# Mutating a minibinder against an SRPBCC protein

The target is an SRPBCC domain-containing protein from Pseudomonadota, or possibly one domain of it.

Target sequence: MTTQTSVENGNLTVVRTYSAPIEKVFDAWIQTSKIKNWWGCAECTDVRSEVEPKVGGKYNHHMTIDTPAGQHEVEGFATLVEYDPPKRLAYTSNDIEDKMLITVDFVEVPEGTQVTLVHANIPDMKVQGDVKLSDVITGGWSAALEKLDIFLNSEKQAS

Starting binder: SSEARRLYEEARKLSIKDFYRKLPDYSSRIKSQKDRFELMSLLLEYLKEQGEDSERAQRYLFFFLNDGF

Folding the sequences together gives this model.
């Protein structure tokens, strides 16, 4: 499976299909023991999460990141604003005032489960040379969703 | 923005070790998504001047400045 991406009007859409039942794919976004296996960037090594699976619930992630100066911790505080298991979840940052919104839809398909993620309201700007902010965010989500695929396949073998 | 530029000027005076230690503080001072990404852009150029790999810095600065998105 490959990740398909597009950006329109500041909204990044990322689509990937997983060879796993919808409940297993959805739970990988909610169960903290599963999130720790795929969340974050390549430099993230220790992920801990706090998830309250309801509208208004916590969706917090604590990450250790390897930098050239050593390991440093990052805390992300978010809130679930939509929660419709196993079909949909959405969350937004507690600390970012202009409502960076992530929505994730899960749909059963013949091949397994199609995940559609939308990262909304990305500013149209370059962050370094000709690299756009949307390029960085696209790369981040694509890498994370590939790690999720690896994790879900490893669960099939363990069960 | 003036806040992003102000924090950048503060950051570039630090040793690279102190710079990374201060990043969470910088992110907590800026609530606007646009202003955080302006700071990110300034910091990426600083890190490039310090010899860091830009692709790697793009990945982790995004997390430091965007609170787990």
């Amino acid at each position: 499976m490959t990740t398909q991406t597009s950006v329109e009007n500041g909204n990044l859409t990322v689509v990937r299909t997983y060879s796993a039942p919808i409940e297993k794919v959805f739970d990988a976004w909610i169960q903290t023991s599963k999130i720790k296996n795929w969340w974050g960037c390549a430099e993230c090594t220790d992920v801990r999460s706090e998830v309250e699976p309801k509208v208004g619930g916590k969706y917090n992630h604590h990450m250790t990141i390897d930098t050239p100066a050593g390991q440093h911790e990052v805390e992300g505080f978010a809130t679930l604003v939509e929660y419709d298991p196993p079909k949909r979840l959405a969350y937004t940052s507690n600390d970012i005032e202009d409502k960076m919104l992530i929505t994730v839809d899960f749909v059963e398909v013949p091949e397994g489960t199609q995940v559609t993620l939308v990262h909304a309201n990305i500013p149209d700007m370059k962050v370094q040379g000709d690299v756009k902010l949307s390029d960085v965010i696209t790369g981040g989500w694509s890498a994370a969703l590939e790690k999720l695929d690896i994790f879900l396949n490893s669960e099939k073998q363990a069960s | 923005s003036s806040e992003a530029r102000r924090l950048y000027e503060e950051a570039r005076k630090l040793s690279i070790k102190d710079f990374y230690r201060k990043l969470p503080d910088y992110s907590s001072r800026i609530k606007s998504q646009k202003d955080r990404f302006e700071l990110m852009s300034l910091l990426l150029e600083y890190l490039k001047e310090q010899g860091e790999d830009s692709e790697r810095a793009q990945r982790y600065l995004f997390f430091f400045l965007n609170d787990g998105f």

Every structure and every effect on binding described here is computed rather than measured.

## 1. What do P24E and R59K do?

The binder's Pro24 grazes target Glu73, and its Arg59 forms a salt bridge with target Glu43. Mutating both is predicted to weaken binding, so the starting design remains the running best. Glu24 stays peripheral, and Lys59 finds no steady partner. Lysine keeps the charge but may lack the reach for this bridge.

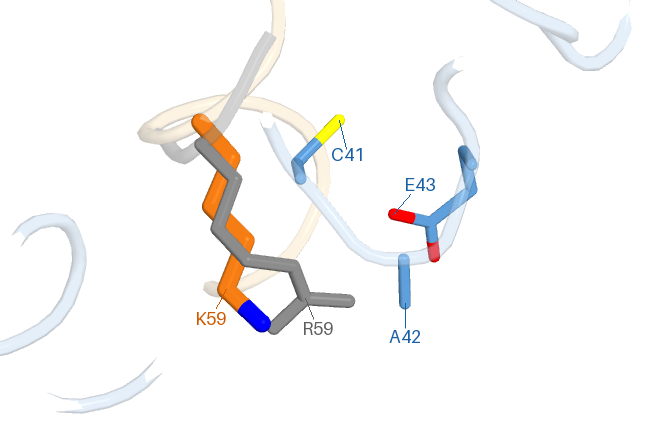
R59K beside target Cys41, Ala42 and Glu43, with the old side chain gray, the new one orange and target residues blue. Each close-up shows one of several predicted models, with close polar atoms joined by dashes; the discussion ignores those that don't recur across predictions.

## 2. How do S41I and K48D fare?

In the binder's third helix, Ser41 hydrogen-bonds to the backbone of target Val127, while Lys48 brushes target Gln128. This variant is expected to be a weaker binder. Ile41 still rests against Val127 but has no hydroxyl to bond with, which probably contributes.

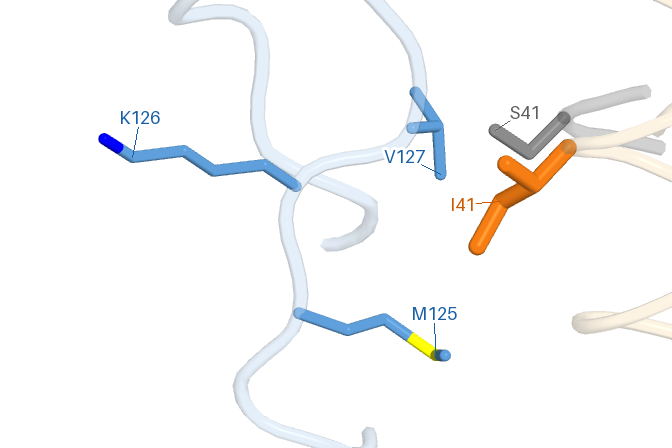
S41I beside target Met125, Lys126 and Val127.

## 3. What happens with F37D, Y60W and F64N?

Binder Phe37 lies against target Met100, Pro123, Met125 and Leu133. In the fourth helix, Tyr60 meets target Ile65 and Pro68, and Phe64 meets target Thr67, His72 and Val74. The mutations are predicted to weaken binding greatly. No reliable pose emerges, though making two hydrophobic contact residues polar is a plausible cause.

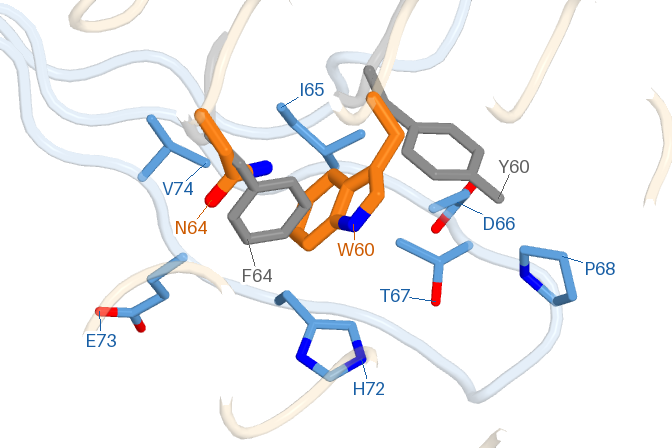
Y60W and F64N near target Ile65, Thr67, Pro68, His72 and Val74.

## 4. Where do S32T, D35A and F64I lead?

The binder's Ser32 skims target Asp98, Asp35 has no steady contact, and Phe64 lies on target Thr67, His72 and Val74. The variant is expected to be a stronger binder and becomes the running best.

Thr32 now meets target Glu97, and Ile64 keeps the Val74 contact. Elsewhere, binder Arg36 reaches target Ile96, and binder Asp67 no longer sits near the like charge of target Asp95. A smaller hydrophobic residue at 64 may let the binder settle better, but no single mutation can take the credit.

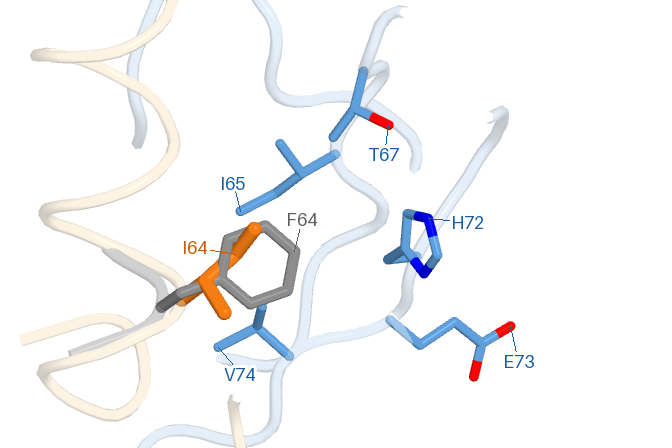
F64I among target Ile65, Thr67, His72 and Val74.

## 5. Do K17A and K31N matter?

Binder Lys17 lightly touches target Ala69 and His72, and Lys31 shares a backbone hydrogen bond with target Glu97. Replacing them is predicted to weaken binding. Asn31 keeps that bond, so the contacts offer little explanation. Losing two positive charges may reduce attraction to this acidic target.

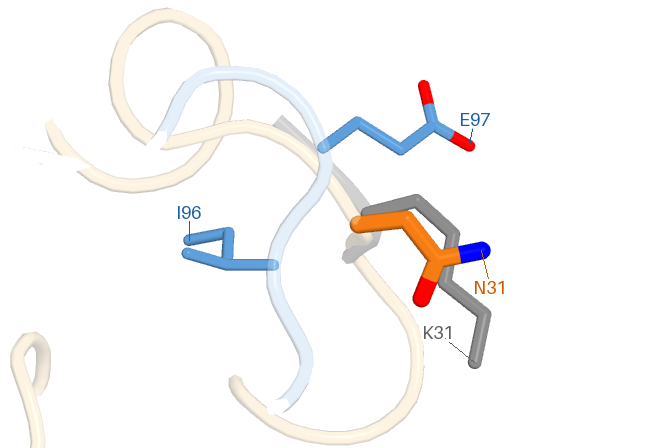
K31N beside target Ile96 and Glu97.

## 6. What comes of Y20N and F63L?

The binder's Tyr20 covers target Thr67, Ala69 and His72, while Phe63 nestles among target Gly40, Cys41, Cys44, Met63 and Ile65. A weaker binder is expected. Asn20 hydrogen-bonds to Thr67 and His72, but Leu63 holds only Cys41 and Ile65. The new bonds probably fail to repay the lost aromatic packing.

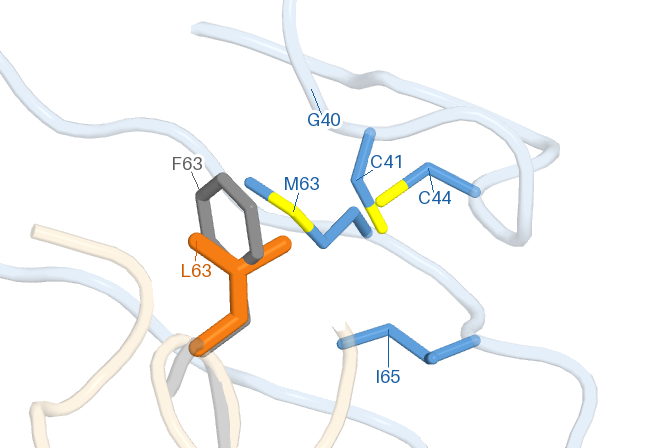
F63L among target Gly40, Cys41, Cys44, Met63 and Ile65.

## 7. What is the effect of I30L and E45D?

Binder Ile30, in a loop, grazes target Ile96, and Glu45 hydrogen-bonds to target Gln128. The pair is predicted to strengthen binding, and both mutations join the running best. Leu30 remains marginal, and the shorter Asp45 loses the hydrogen bond. Binder Phe69 picks up target Ala78, but the contacts do not clearly explain the gain.

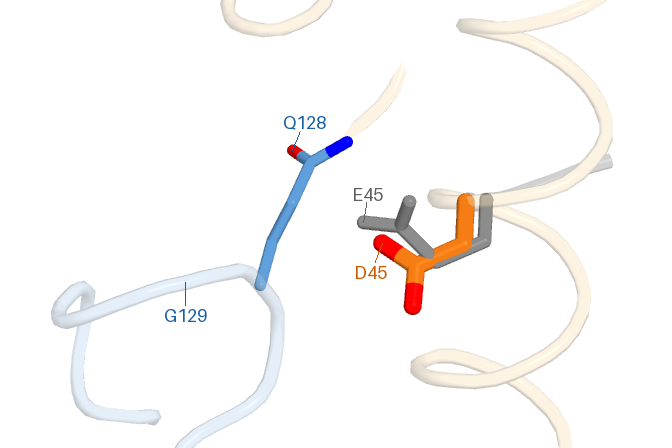
E45D near target Gln128 and Gly129.

## 8. How do F37Y and R56E play out?

Binder Phe37 occupies the hydrophobic patch around target Met100 and Met125, and Arg56 forms a salt bridge with target Glu43. The result is expected to be a weaker binder. Tyr37 loses Met100, and Glu56 puts a negative charge beside Glu43, likely turning attraction into repulsion.

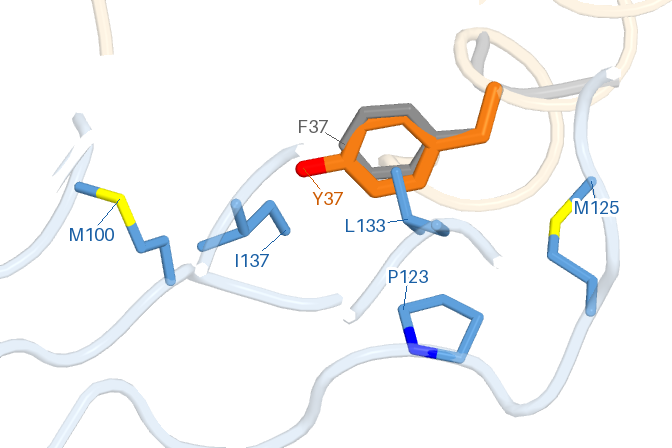
F37Y against target Met100, Pro123, Met125 and Leu133.

## 9. What about I64L and F69Y?

In the running best, Ile64 touches target His72, and the terminal Phe69 sits among target Ala78, Tyr91, Thr92, Ser93, Met100 and Ile102. These mutations are predicted to weaken binding. Leu64 shifts to target Ile65, while Tyr69 lies against target Gly76, Ala78 and Met100. Its hydroxyl may suit the former, largely hydrophobic site poorly.

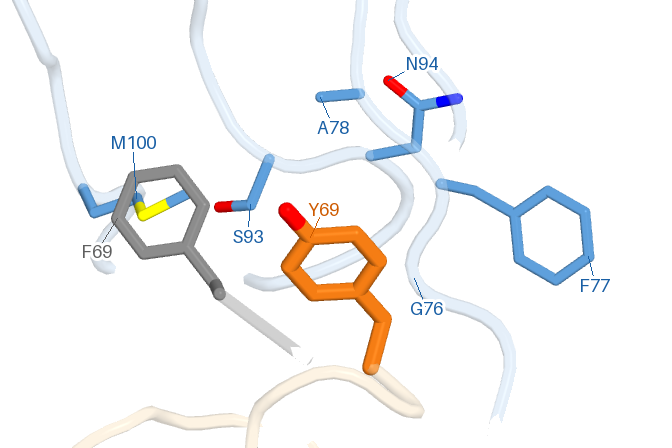
F69Y near target Gly76, Ala78 and Met100, with the old binder overlaid on the new pose.

## 10. What do L30F and I64H change?

Binder Leu30 just reaches target Ile96, and Ile64 rests on target His72. This variant is expected to be a much weaker binder. Phe30 has no steady contact, His64 moves to target Val74, and binder Thr32 loses target Glu97. Polarity at 64 or a loop disturbed by the bulky Phe30 could be responsible.

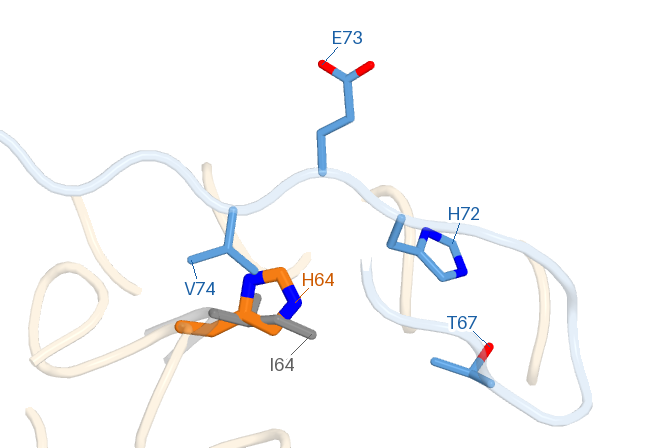
I64H beside target Thr67, His72 and Val74.

## 11. How does the binder respond to L44F and F69W?

Binder Leu44 lies against target Val127 and Gln128, with a backbone hydrogen bond to the latter, and Phe69 sits by target Tyr91, Met100 and Ile102. Enlarging both is predicted to weaken binding sharply. Phe44 only grazes Gln128, and Trp69 trades the old partners for target Trp141. Both may be too large for their sites.

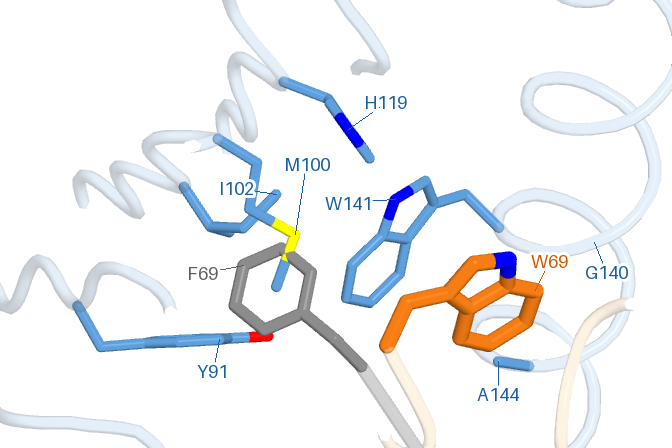
F69W among target Tyr91, Met100, Ile102 and Trp141.

## 12. What follows from K48H, F62L and I64K?

The binder's Lys48 skims target Gln128, Phe62 contacts target Leu133 and Ile137, and Ile64 meets target His72. A far weaker binder is expected. His48 stays peripheral, Leu62 loses Leu133, and Lys64 touches target Val74 while bonding to the backbone of target Glu73. Reduced packing and the cost of partly burying a charge may outweigh that bond.

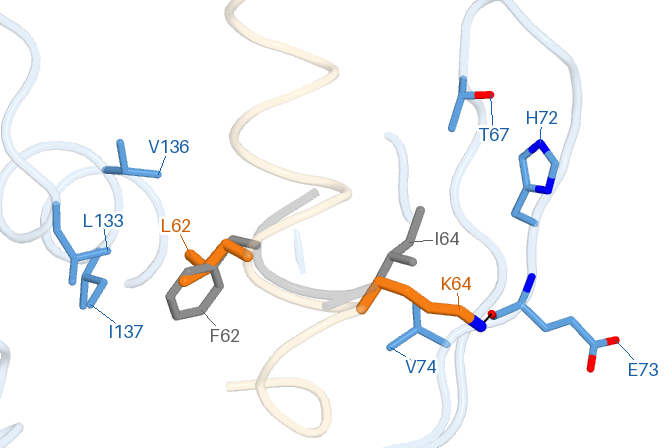
F62L and I64K with target His72, Glu73, Val74, Leu133 and Ile137.

## 13. Where do T32S and Q33N leave things?

Binder Thr32 touches target Glu97 and Asp98. Gln33 bonds to both through its backbone and also contacts target Met100. Predicted binding is essentially unchanged, so the running best stays. Ser32 makes only faint contact, while Asn33 adds a hydrogen bond to the backbone of Asp98. A small loss and a small gain may cancel.

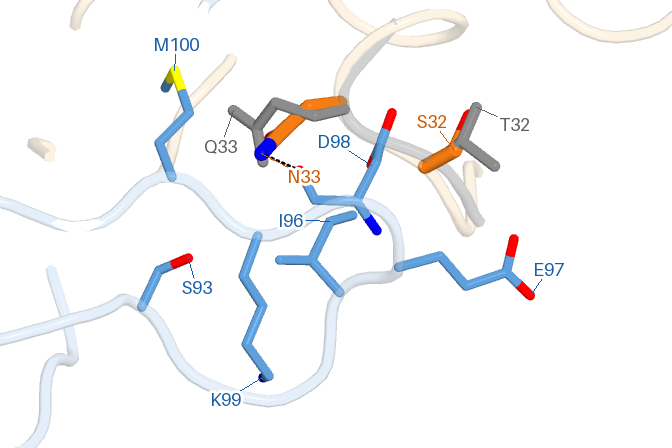
Q33N and T32S along target Ile96, Glu97, Asp98 and Met100.

## 14. What do T32K and R59Y bring?

Binder Thr32 rests on target Glu97 and Asp98, while Arg59 touches target Cys41 and pairs with target Glu43. The mutations are predicted to weaken binding. Lys32 keeps only Glu97, and Tyr59 turns toward target Val136 and Gly139. As with R59K, the missing salt bridge is a likely cause.

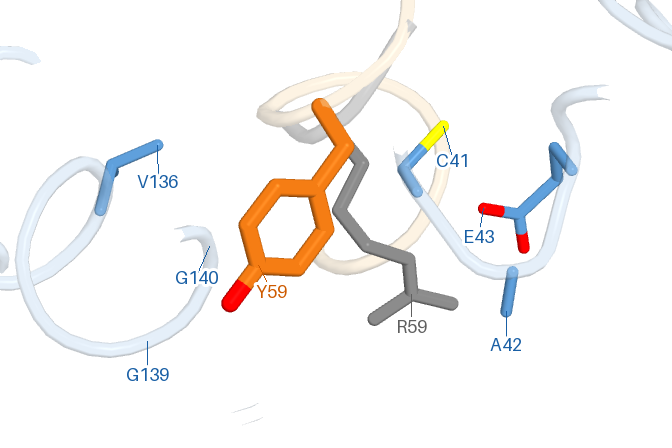
R59Y with target Cys41, Glu43, Val136 and Gly139.

## 15. How do Y20I and L44F turn out?

Binder Tyr20 contacts target Thr67 and Ala69, and Leu44 sits on target Val127 and Gln128. This variant is expected to be a weaker binder. Ile20 keeps its contacts and adds target Pro68, but Phe44 loses Val127. The hydrogen bonds from binder Ser41 and Ser54 to that target loop also vanish, suggesting that the ring crowds it.

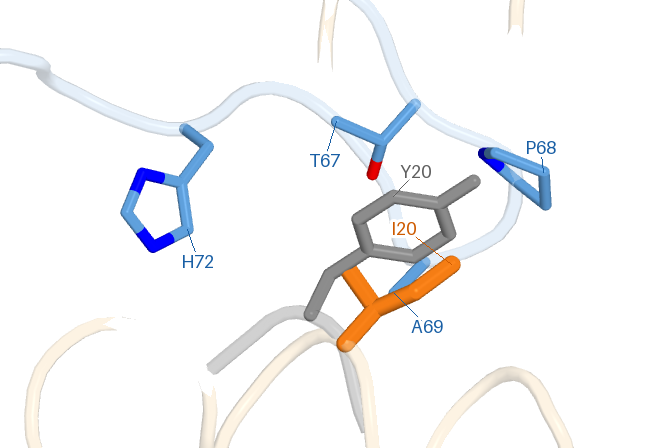
Y20I beside target Thr67, Pro68, Ala69 and His72.

## 16. What results from R36K, F37W and L44V?

Along the binder's third helix, Arg36 touches target Ile96, Phe37 covers the patch around target Met100, and Leu44 meets target Val127 and Gln128. Together the mutations are predicted to weaken binding substantially. Lys36 keeps Ile96, Trp37 exchanges Met100 for target Ile137, and Val44 lacks the backbone bond to Gln128. The larger ring may shift how this helix sits, and valine is generally less comfortable in helices.

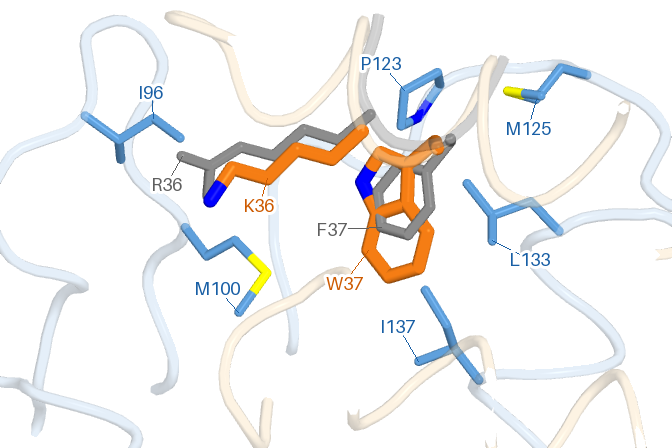
F37W and R36K near target Ile96, Met100, Met125 and Ile137.

## 17. What happens with Q33N and D67G?

Binder Gln33 contacts target Glu97, Asp98 and Met100, while Asp67, near the binder's end, skims the target strand from Val74 to Phe77. The variant is expected to be a stronger binder and becomes the running best.

Asn33 again bonds to the backbone of Asp98, Gly67 makes only light contact, and binder Ile16 and Phe62 gain target Ala69 and Val136, respectively. Glycine may free the tail and removes a negative charge near target Glu75. Q33N made no net difference alongside T32S, but neither variant isolates its effect.

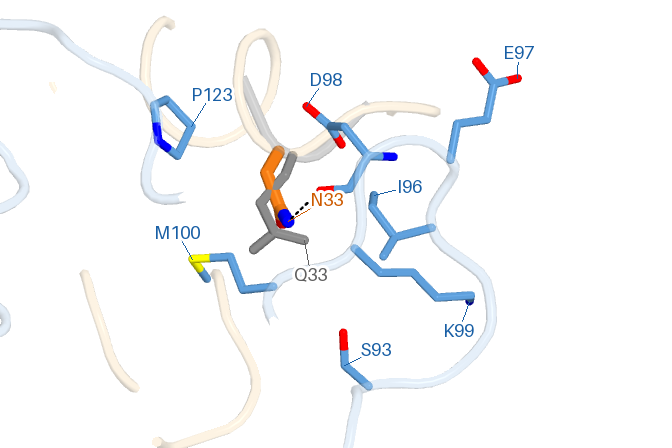
Q33N beside target Glu97, Asp98 and Met100.

## 18. How do R59G and F63Y fare?

Binder Arg59 touches target Ala42 and forms its salt bridge with target Glu43, while Phe63 fills the site around target Cys41 and Met63. This pair is predicted to weaken binding. Tyr63 keeps the same neighbors, but Gly59 has no steady contact. The lost bridge and glycine's tendency to destabilize helices are likely contributors.

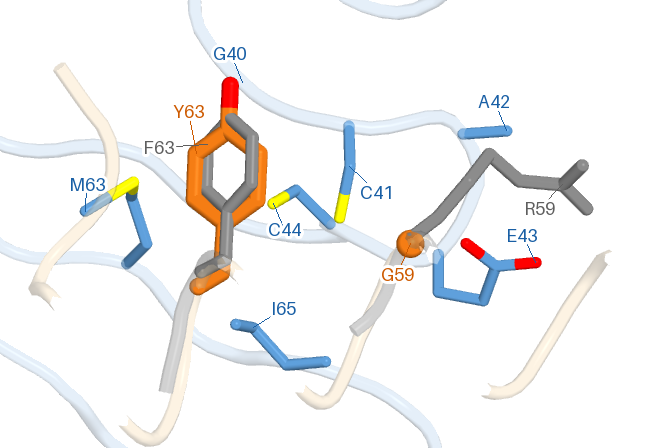
F63Y and R59G near target Cys41, Glu43, Met63 and Ile65.

## What does this target want from a binder?

The overall best is variant 17, which carries I30L, S32T, Q33N, D35A, E45D, F64I and D67G. Its interface is modelled with confidence, and it is expected to be a much stronger binder than the starting design.

Final binder: SSEARRLYEEARKLSIKDFYRKLPDYSSRLKTNKARFELMSLLLDYLKEQGEDSERAQRYLFFILNGGF

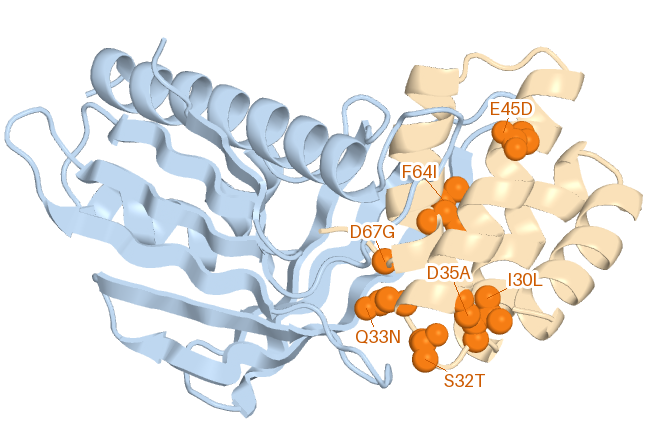
The final complex, with the target pale blue, the binder pale orange and side chains that differ from the start as orange spheres.

Because mutations came in groups, the lessons for single positions are inferences. The predictions favor phenylalanine anchors at binder positions 37, 62, 63 and 69. Phe37 covers target Met100, Met125 and Leu133, Phe62 meets the target helix around Ile137, and Phe63 fills the site by target Cys41 and Met63. Phe69 ends up near target Trp39 and Trp141, although its placement varies between models.

Around these anchors, the predictions favor binder Arg56 and Arg59 facing target Glu43, binder Ser41 and Leu44 against target Val127 and Gln128, and binder Tyr20 by target Ala69. They also favor a compact hydrophobic isoleucine at binder position 64, glycine at 67, and threonine and asparagine at 32 and 33 along the target's acidic loop.

The changes to avoid, by the same predictions, are polar or charged residues at binder position 64, extra bulk at 37, 44 or 69, smaller aromatic-free replacements for the anchors, and anything that breaks the salt bridges to target Glu43.